# An antibody Fv against a Fic family toxin

The starting design was an antibody Fv that sat against the toxin component of an Actinomycetes Fic family toxin-antitoxin system, mainly through its heavy-chain loops. All structures and binding effects described here were computed, and none was tested experimentally.

Target: MSPVIRVDVGWVLQIQSAISPLNVPIADWGVLGFMADRHKFERERGVLYYEEPASRAATFLHTALLLRPFTDYNLVVGWSCTSQYMHVSGQPLQAKDDDLYELAQAVRAQEADLRTIAQRLEAWRTG

Starting design: VH: QVQLVESGGGLVQPGRSLRLSCAASGFSKIYSDMHWVRQVPGKGLEWVSGISLFEDSKVYADFVKGRFTIARDNAKNSLFLQMNSLRAEDTALYYCAKVTLGYYSSGIYFDVWGQGTTVTVSS VL: AIQMTQSPSSLSASVGDRVTITCRTSQTNSKYFNWYQQKPGKAPKLLIYDGSKLQSGVPSRFSGSGYGTDFTLTISSLQPEDFATYFCQQFYSRRAAFGQGTKVEIK

Structure prediction before any mutation:
Amino acid sequence: MSPVIRVDVGWVLQIQSAISPLNVPIADWGVLGFMADRHKFERERGVLYYEEPASRAATFLHTALLLRPFTDYNLVVGWSCTSQYMHVSGQPLQAKDDDLYELAQAVRAQEADLRTIAQRLEAWRTG
Amino acid sequence: QVQLVESGGGLVQPGRSLRLSCAASGFSKIYSDMHWVRQVPGKGLEWVSGISLFEDSKVYADFVKGRFTIARDNAKNSLFLQMNSLRAEDTALYYCAKVTLGYYSSGIYFDVWGQGTTVTVSS
Amino acid sequence: AIQMTQSPSSLSASVGDRVTITCRTSQTNSKYFNWYQQKPGKAPKLLIYDGSKLQSGVPSRFSGSGYGTDFTLTISSLQPEDFATYFCQQFYSRRAAFGQGTKVEIK
């Protein structure tokens, strides 16, 4: 069984600062905390809601697009967190920008959900 | 190939309106911000406005004061600048320019420019 | 708003001279500071990004330095093709600003 990678708000903020050169403010600290923690929520003690790396990684993009923790660049930060989470989980991705744009539009319109994101991440793995 | 082409410039009277267009292609709609930058004779380059392509988040230079509106149509790969209440000091060559964003970016700068379209505001 | 003050506004120099252009910014974040070259009738061309990093394809006679609010572009040995206007530029909070430009004329 692959180890479960757990990250926190500091990890999300480091990624945001690396790709958000314009120091875009945090719009909602509560949403940011939720974005950082969602992947590691337990449905009971010791048992995660999101048992697969792709499902855990999908929580970052999904939360960022729908709940918007930052005043701008939520897609870029959300995707960077999702992509980096997959990388550190041993499942690096390669995705065409147009495919990611289409997925993000569908998620924002609530025509695609977390499961759809996870399925796309699994299809985009390079290994 | 050439990725940004501006149009819509011309001669207009003060107080009138003009709409600039920028045809854009061959770049990421996710990792790109689009901007208008103008070059005023004798004053050099002056940033006007920017928009994030996915978030549709808009920023303006202070001198705009609500007179200009930036917009885009991603389906048609077009960027617009609606300029209202034009003044003589708005006379300039208007560039459309792109910024690429990226994870562990190698830098943030205007990486693609159009050739510009001239706006002349004169009685 | 970002305020950028470039010096000098113009200069004349001979081929082979060392040329130095300075720029002071009101923002202390050096990471998003850039230098551009503009020749007549052309759009600006990036030379230096992040204060000191040389863009691909730019001759090594161009260099940038600086930290905090004070930045310098240096041309170590001026060439005839370096006749142009040079601009500093910075991003902060999705906004941008340019210095007023330095026109470099070859004697």

Binder residues carry H: or L: for the heavy or light chain, and target residues have no prefix. Numbering is sequential along each chain.

CDR-H1 lay against a largely hydrophobic patch formed by Leu75, Val76, Trp79, Leu100 and Tyr101, with Asp97 alongside. CDR-H2 set H:Phe54 among the helical residues around Ala104. Both chains made polar contacts with the loop carrying Asp72 and Tyr73, while CDR-H3 and the light chain covered Ile19, Pro21 and Leu22.

## CDR-H3 and CDR-L3

The first design combined H:Leu101 to Ile, H:Gly102 to Arg and L:Ser93 to Gly. The leucine had rested on Tyr73, the glycine had grazed Ala18 and Ile19, and the serine had shared a backbone hydrogen bond with Leu22. The complex was predicted to be more stable, and this became the reference, the best design so far and the base for further substitutions. Positions H:101 and L:93 kept their contacts, while H:Arg102 formed a salt bridge with Asp97. That pairing may have helped, but it was not tested alone.

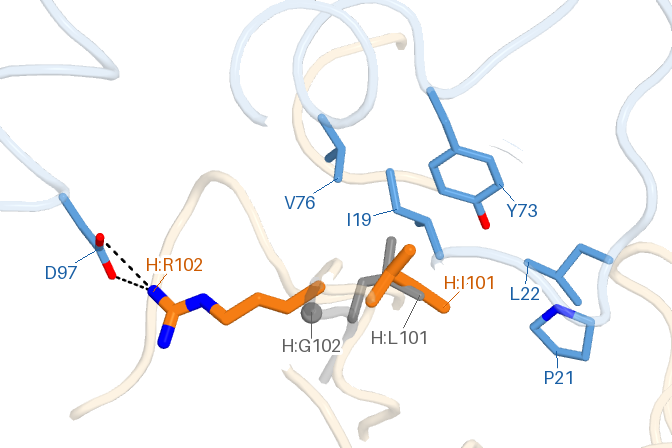
H:Leu101 to Ile and H:Gly102 to Arg near Tyr73 and Asp97, with old side chains gray, new ones orange and target residues blue. Here and below, any dashes link polar atoms that lie close in one sampled model; the text follows the consensus of the predictions, so the two can differ.

## CDR-H1 and the surrounding polar contacts

Next came H:Ile30 to Phe with H:Tyr104 to Arg. The isoleucine had packed against Leu75, Leu100 and Tyr101, and the tyrosine had no regular partner. The pair had little effect on predicted binding and was not kept. H:Phe30 traded Tyr101 for Trp79, H:Arg104 made a backbone hydrogen bond with Ala18, and H:Ser57 lost its bond to Asp72. Gains and losses may have cancelled.

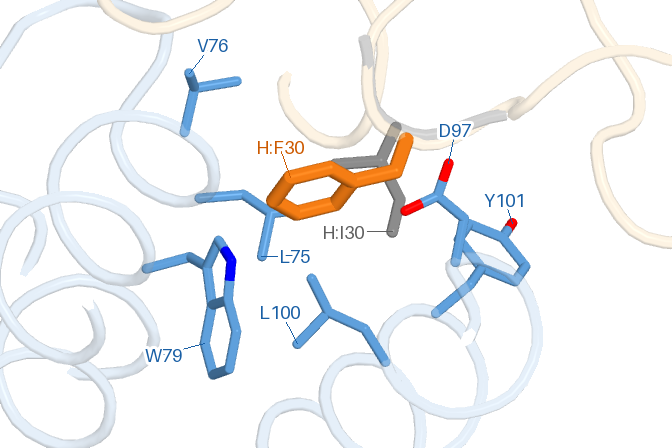
H:Ile30 to Phe among Leu75, Trp79, Leu100 and Tyr101.

Another design carried H:Tyr31 to Lys, H:Glu55 to Met and L:Tyr32 to Asp. H:Tyr31 had touched Val76 and Asp97 and hydrogen-bonded to Trp79, H:Glu55 had engaged Arg108 and the Asn74 backbone, and L:Tyr32 had covered Ser20 and Pro21. This Fv was expected to bind far less readily and was dropped. It could not be placed reliably on the target, so its contacts were unknown. Replacing two packed rings with charges was a plausible cause.

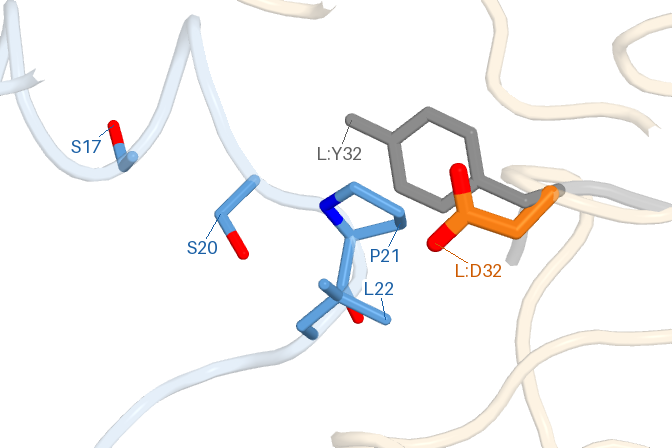
L:Tyr32 to Asp, laid onto the earlier design's pose beside Ser20 and Pro21.

H:Ile30 to Val, made alone, removed one carbon from the side chain facing Leu75, Leu100 and Tyr101. Predicted affinity rose, making this the reference. Valine kept all three partners, so the contacts did not explain the gain, though the smaller branched side chain may have fitted more comfortably.

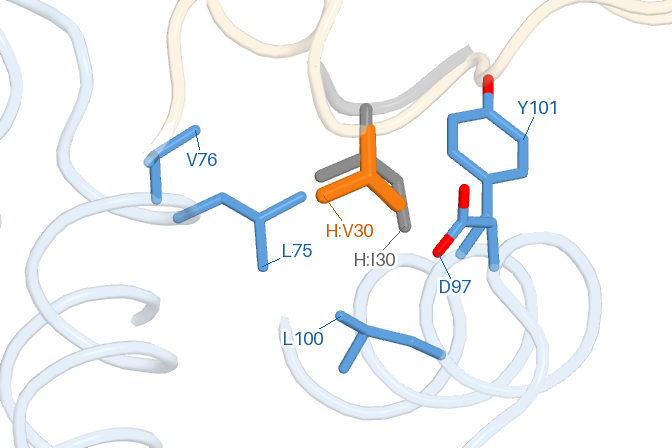
H:Ile30 to Val against Leu75, Leu100 and Tyr101.

H:Asp33 to Glu, H:Ser57 to Thr and H:Arg102 to Gly altered residues bonded to Tyr73, Asp72 and Asp97, respectively. The modelled interface was about as favorable as the reference, which stayed. Both hydrogen bonds survived, the Asp97 salt bridge vanished, and H:Glu55 switched from Arg108 to Arg68. Either the Asp97 bridge mattered little or the other changes compensated.

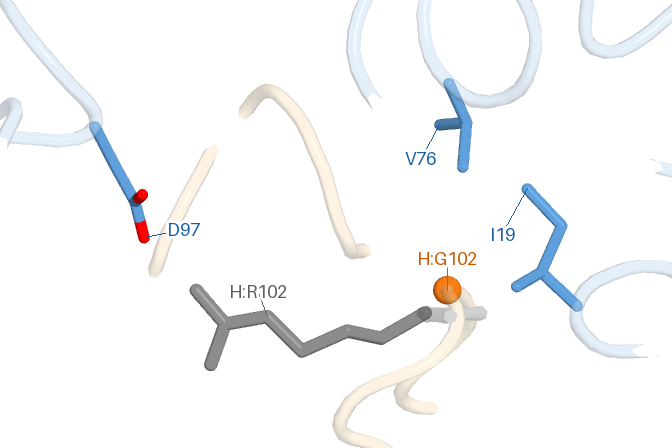
H:Arg102 to Gly near Ile19, Val76 and Asp97.

H:Val30 to Ala shortened the side chain against Leu75, Leu100 and Tyr101 again. The variant was predicted to bind worse, so valine remained. Alanine reached only Tyr101, and the hydrogen bonds from H:Ser28 to Asp97 and from H:Asn74 to Tyr101 disappeared. A lone methyl group was probably too small to fill the site.

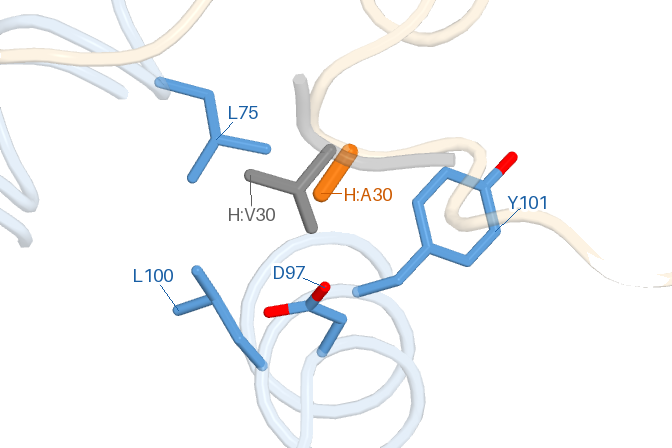
H:Val30 to Ala facing Leu75, Leu100 and Tyr101.

H:Val30 to Lys was combined with L:Tyr32 to Ile and L:Arg94 to Ser. Valine had occupied the hydrophobic patch, the tyrosine had held Pro21 and Leu22, and the arginine had lain on Leu22 and Tyr73 while pairing with Asp72. The computed complex was far less stable, and the design was set aside. The Fv shifted, leaving H:Lys30 just brushing Gln105 and L:Ser94 with only glancing contacts, although L:Ile32 still met Pro21. A charge at the hydrophobic site and the lost salt bridge could both have contributed.

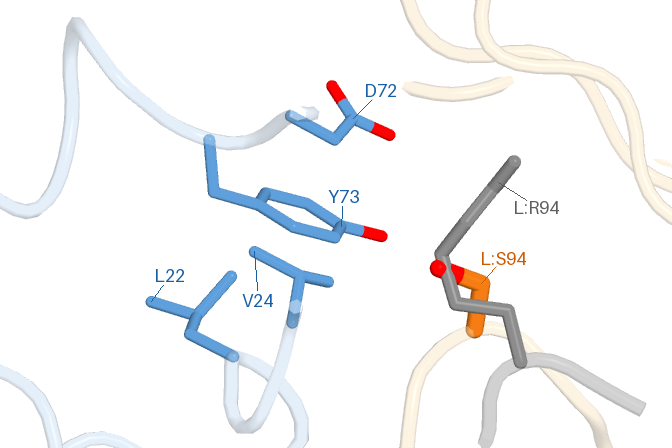
L:Arg94 to Ser beside Leu22, Asp72 and Tyr73.

The next design joined H:Val30 to Trp, H:Glu55 to Arg and L:Arg94 to His. These positions had supplied packing around Leu100 and salt bridges to Arg108 and Asp72, respectively. Predicted binding weakened greatly, and the reference stood. H:Trp30 touched much of the patch, but H:Arg55 found no lasting partner, L:His94 offered Asp72 a hydrogen bond instead of a salt bridge, and H:Phe54 lost Leu65 and Ala104. Tryptophan's bulk or a positive charge near Arg108 may have disturbed CDR-H2.

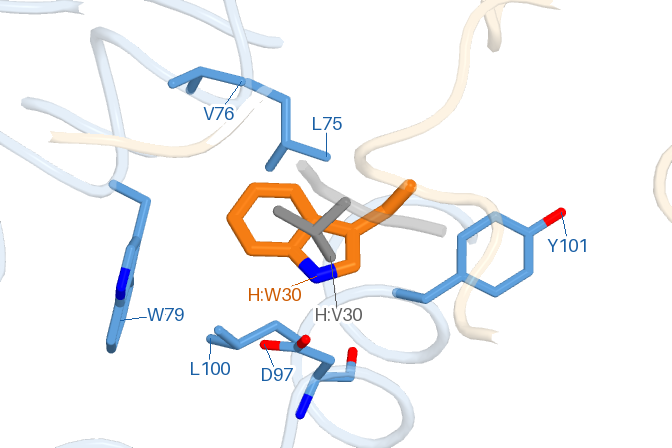
H:Val30 to Trp among Leu75, Trp79, Asp97, Leu100 and Tyr101.

H:Asp33 to Glu returned, now with H:Arg102 to Asp and H:Tyr109 to Lys. The aspartate had bonded to Tyr73 and the arginine to Asp97, while the tyrosine had no consistent target contact. The Fv was predicted to bind much less readily and was discarded. H:Glu33 still held Tyr73, H:Asp102 only skimmed Ile19, and H:Ser52 lost its bond to Asp72. Since H:Glu33 and H:Gly102 had been tolerated earlier, likelier causes were repulsion between H:Asp102 and Asp97, or an effect of H:Lys109 on loop shape.

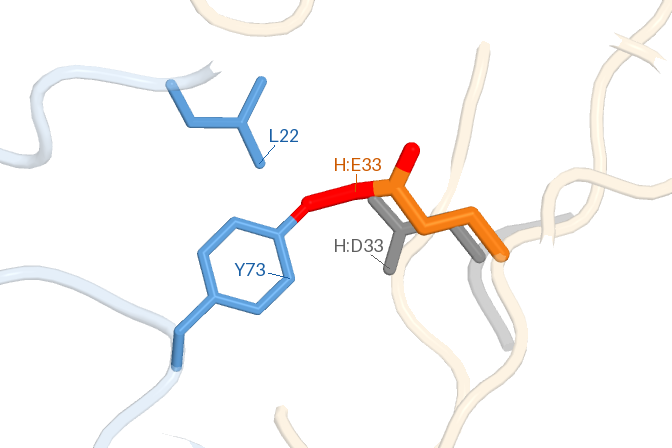
H:Asp33 to Glu near Leu22 and Tyr73.

H:Tyr31 to Phe took the hydroxyl off a ring that had packed against Val76 and Asp97 and hydrogen-bonded to Trp79. Computed affinity climbed, and the design became the reference. Phenylalanine kept both packing partners and added packing against Trp79 and Leu100. Nonpolar contact here was apparently worth more than the hydrogen bond, perhaps because burying a hydroxyl means stripping away its water.

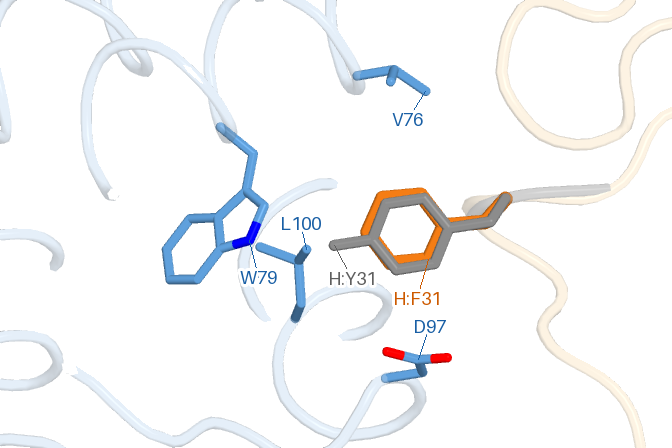
H:Tyr31 to Phe against Val76, Trp79, Asp97 and Leu100.

## CDR-H2 and the other loops

H:Ser28 to Tyr was paired with H:Phe54 to Leu. The serine had hydrogen-bonded to Asp97, and the phenylalanine had nestled among Leu65, Leu75, Tyr101, Ala104, Gln105 and Arg108. The modelled interface was less favorable, and neither substitution was kept. H:Tyr28 made no stable contact, while H:Leu54 packed only against Leu75, with a backbone hydrogen bond to Arg108. Losing the ring's broad surface probably hurt, though the serine's bond could also have mattered.

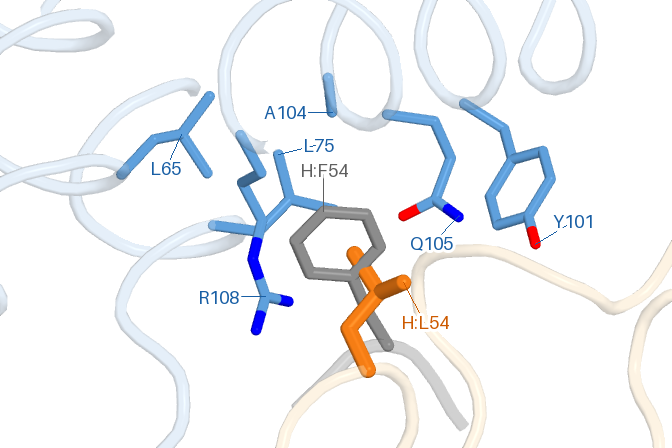
H:Phe54 to Leu among Leu65, Leu75, Ala104 and Arg108.

H:Leu53 to Pro came with another use of H:Tyr104 to Arg. The leucine had no settled target partner, and the tyrosine had only brushed Ala18 and Gln84. This variant was predicted to bind better and took over as the reference. H:Pro53 lightly touched Tyr73, and H:Arg104 again bonded to Ala18, backbone to backbone. Proline may have stiffened CDR-H2 usefully, or the arginine may have brought a benefit previously masked by H:Phe30. Neither was tried alone.

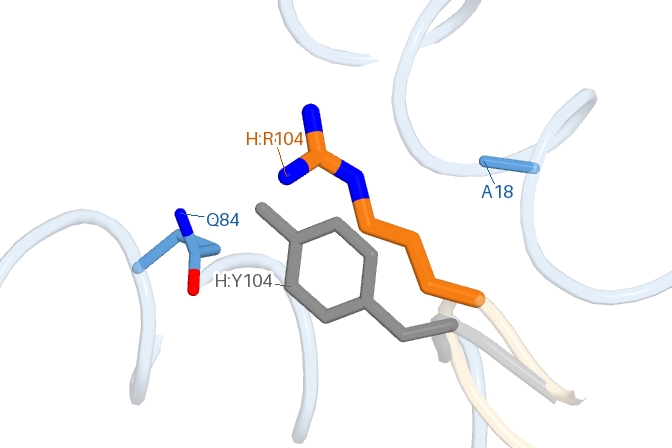
H:Tyr104 to Arg near Ala18 and Gln84.

H:Asp33 to Gly removed a side chain that had both leaned on Tyr73 and hydrogen-bonded to it. The predicted complex was about equally stable, so aspartate stayed. Glycine lost those contacts, but H:Ser52 packed against Tyr73 and H:Glu55 regained a salt bridge with Arg108, possibly making up the difference.

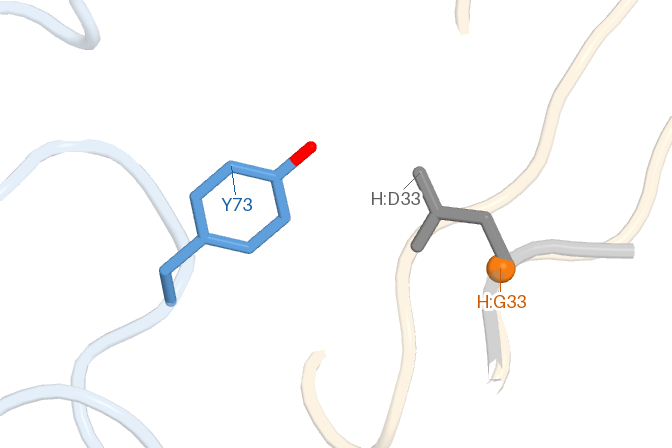
H:Asp33 to Gly beside Tyr73.

H:Ser105 to Arg changed a CDR-H3 residue that had just reached Ala18. It left predicted binding essentially unchanged and was not adopted. The arginine found no persistent partner and presumably faced solvent.

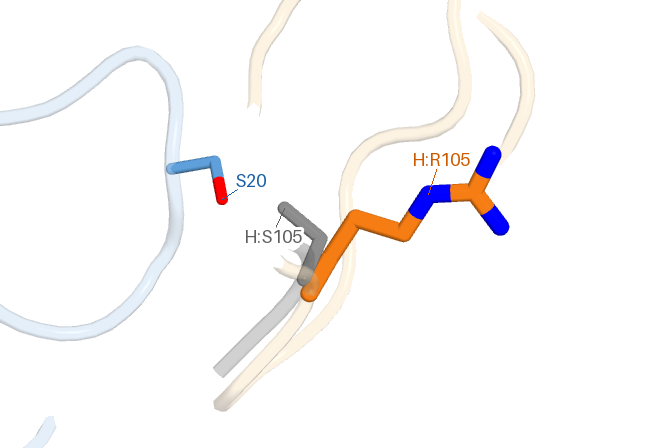
H:Ser105 to Arg near Ser20.

H:Glu55 to Trp was tried with H:Ile101 to Val. Both residues had touched Tyr73, and the glutamate had also bonded to the Asn74 backbone while sitting near the like-charged Asp72. The Fv was expected to bind much as before, leaving the reference in place. H:Val101 kept Tyr73, and H:Trp55 spread over Leu65, Arg68, Asn74, Leu75 and Arg108. New packing and relief of repulsion may have balanced the lost polar interactions.

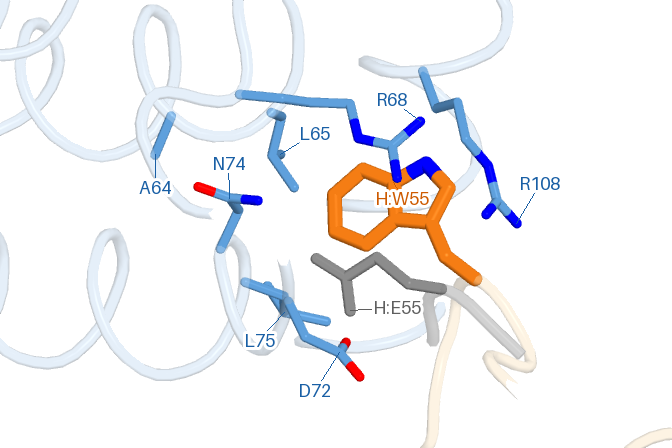
H:Glu55 to Trp among Leu65, Arg68, Asp72, Asn74 and Arg108.

L:Arg95 to Leu replaced a CDR-L3 residue with no sustained target contact. Predicted affinity stayed level, and arginine was retained. Leucine did not engage the target either, suggesting that this position lay outside the interface.

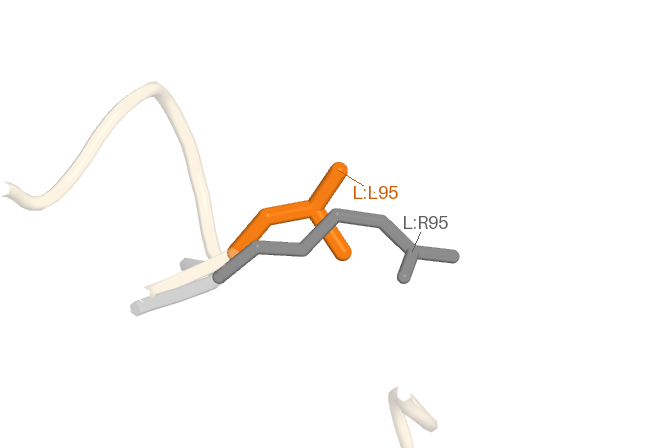
L:Arg95 to Leu, with no target residue close enough to be drawn.

## The whole interface

The best design was the one that added H:Pro53 and H:Arg104 to the accumulated H:Val30, H:Phe31, H:Ile101, H:Arg102 and L:Gly93. It was predicted to bind far better than the start, with a confidently modelled interface.

Final design: VH: QVQLVESGGGLVQPGRSLRLSCAASGFSKVFSDMHWVRQVPGKGLEWVSGISPFEDSKVYADFVKGRFTIARDNAKNSLFLQMNSLRAEDTALYYCAKVTIRYRSSGIYFDVWGQGTTVTVSS VL: AIQMTQSPSSLSASVGDRVTITCRTSQTNSKYFNWYQQKPGKAPKLLIYDGSKLQSGVPSRFSGSGYGTDFTLTISSLQPEDFATYFCQQFYGRRAAFGQGTKVEIK

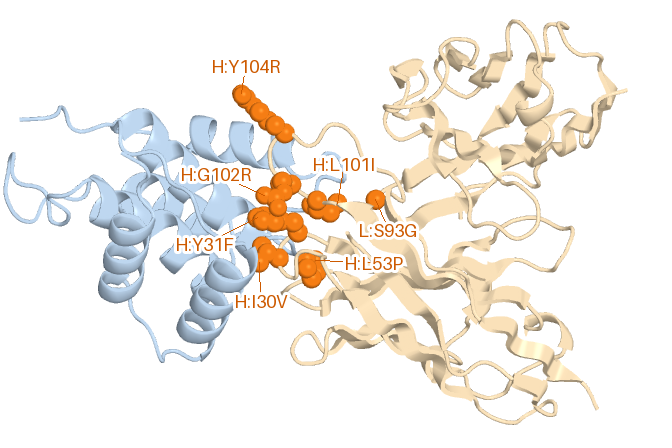
The final complex, with the target pale blue, the binder pale orange and side chains that differ from the start as orange spheres.

The predictions most clearly favored well-fitted nonpolar side chains on the patch around Leu75 and Leu100: a compact, branched valine at H:30 and phenylalanine at H:31. The favored designs also kept an aromatic ring at H:54, tyrosines at H:103 and L:32 over Ile19 and Pro21, and arginine at L:94 opposite Asp72, although none of these was tested in isolation. H:Pro53, H:Arg102 and H:Arg104 were supported only in combinations. There was more latitude at H:33, H:105 and L:95, and H:55 accommodated glutamate or tryptophan.

The predictions argued against shrinking H:30 to alanine. With less certainty about individual causes, they also disfavored lysine at H:30 or H:31, tryptophan at H:30, loss of the H:54 ring or the L:94 salt bridge, and new like charges facing Asp97 or Arg108.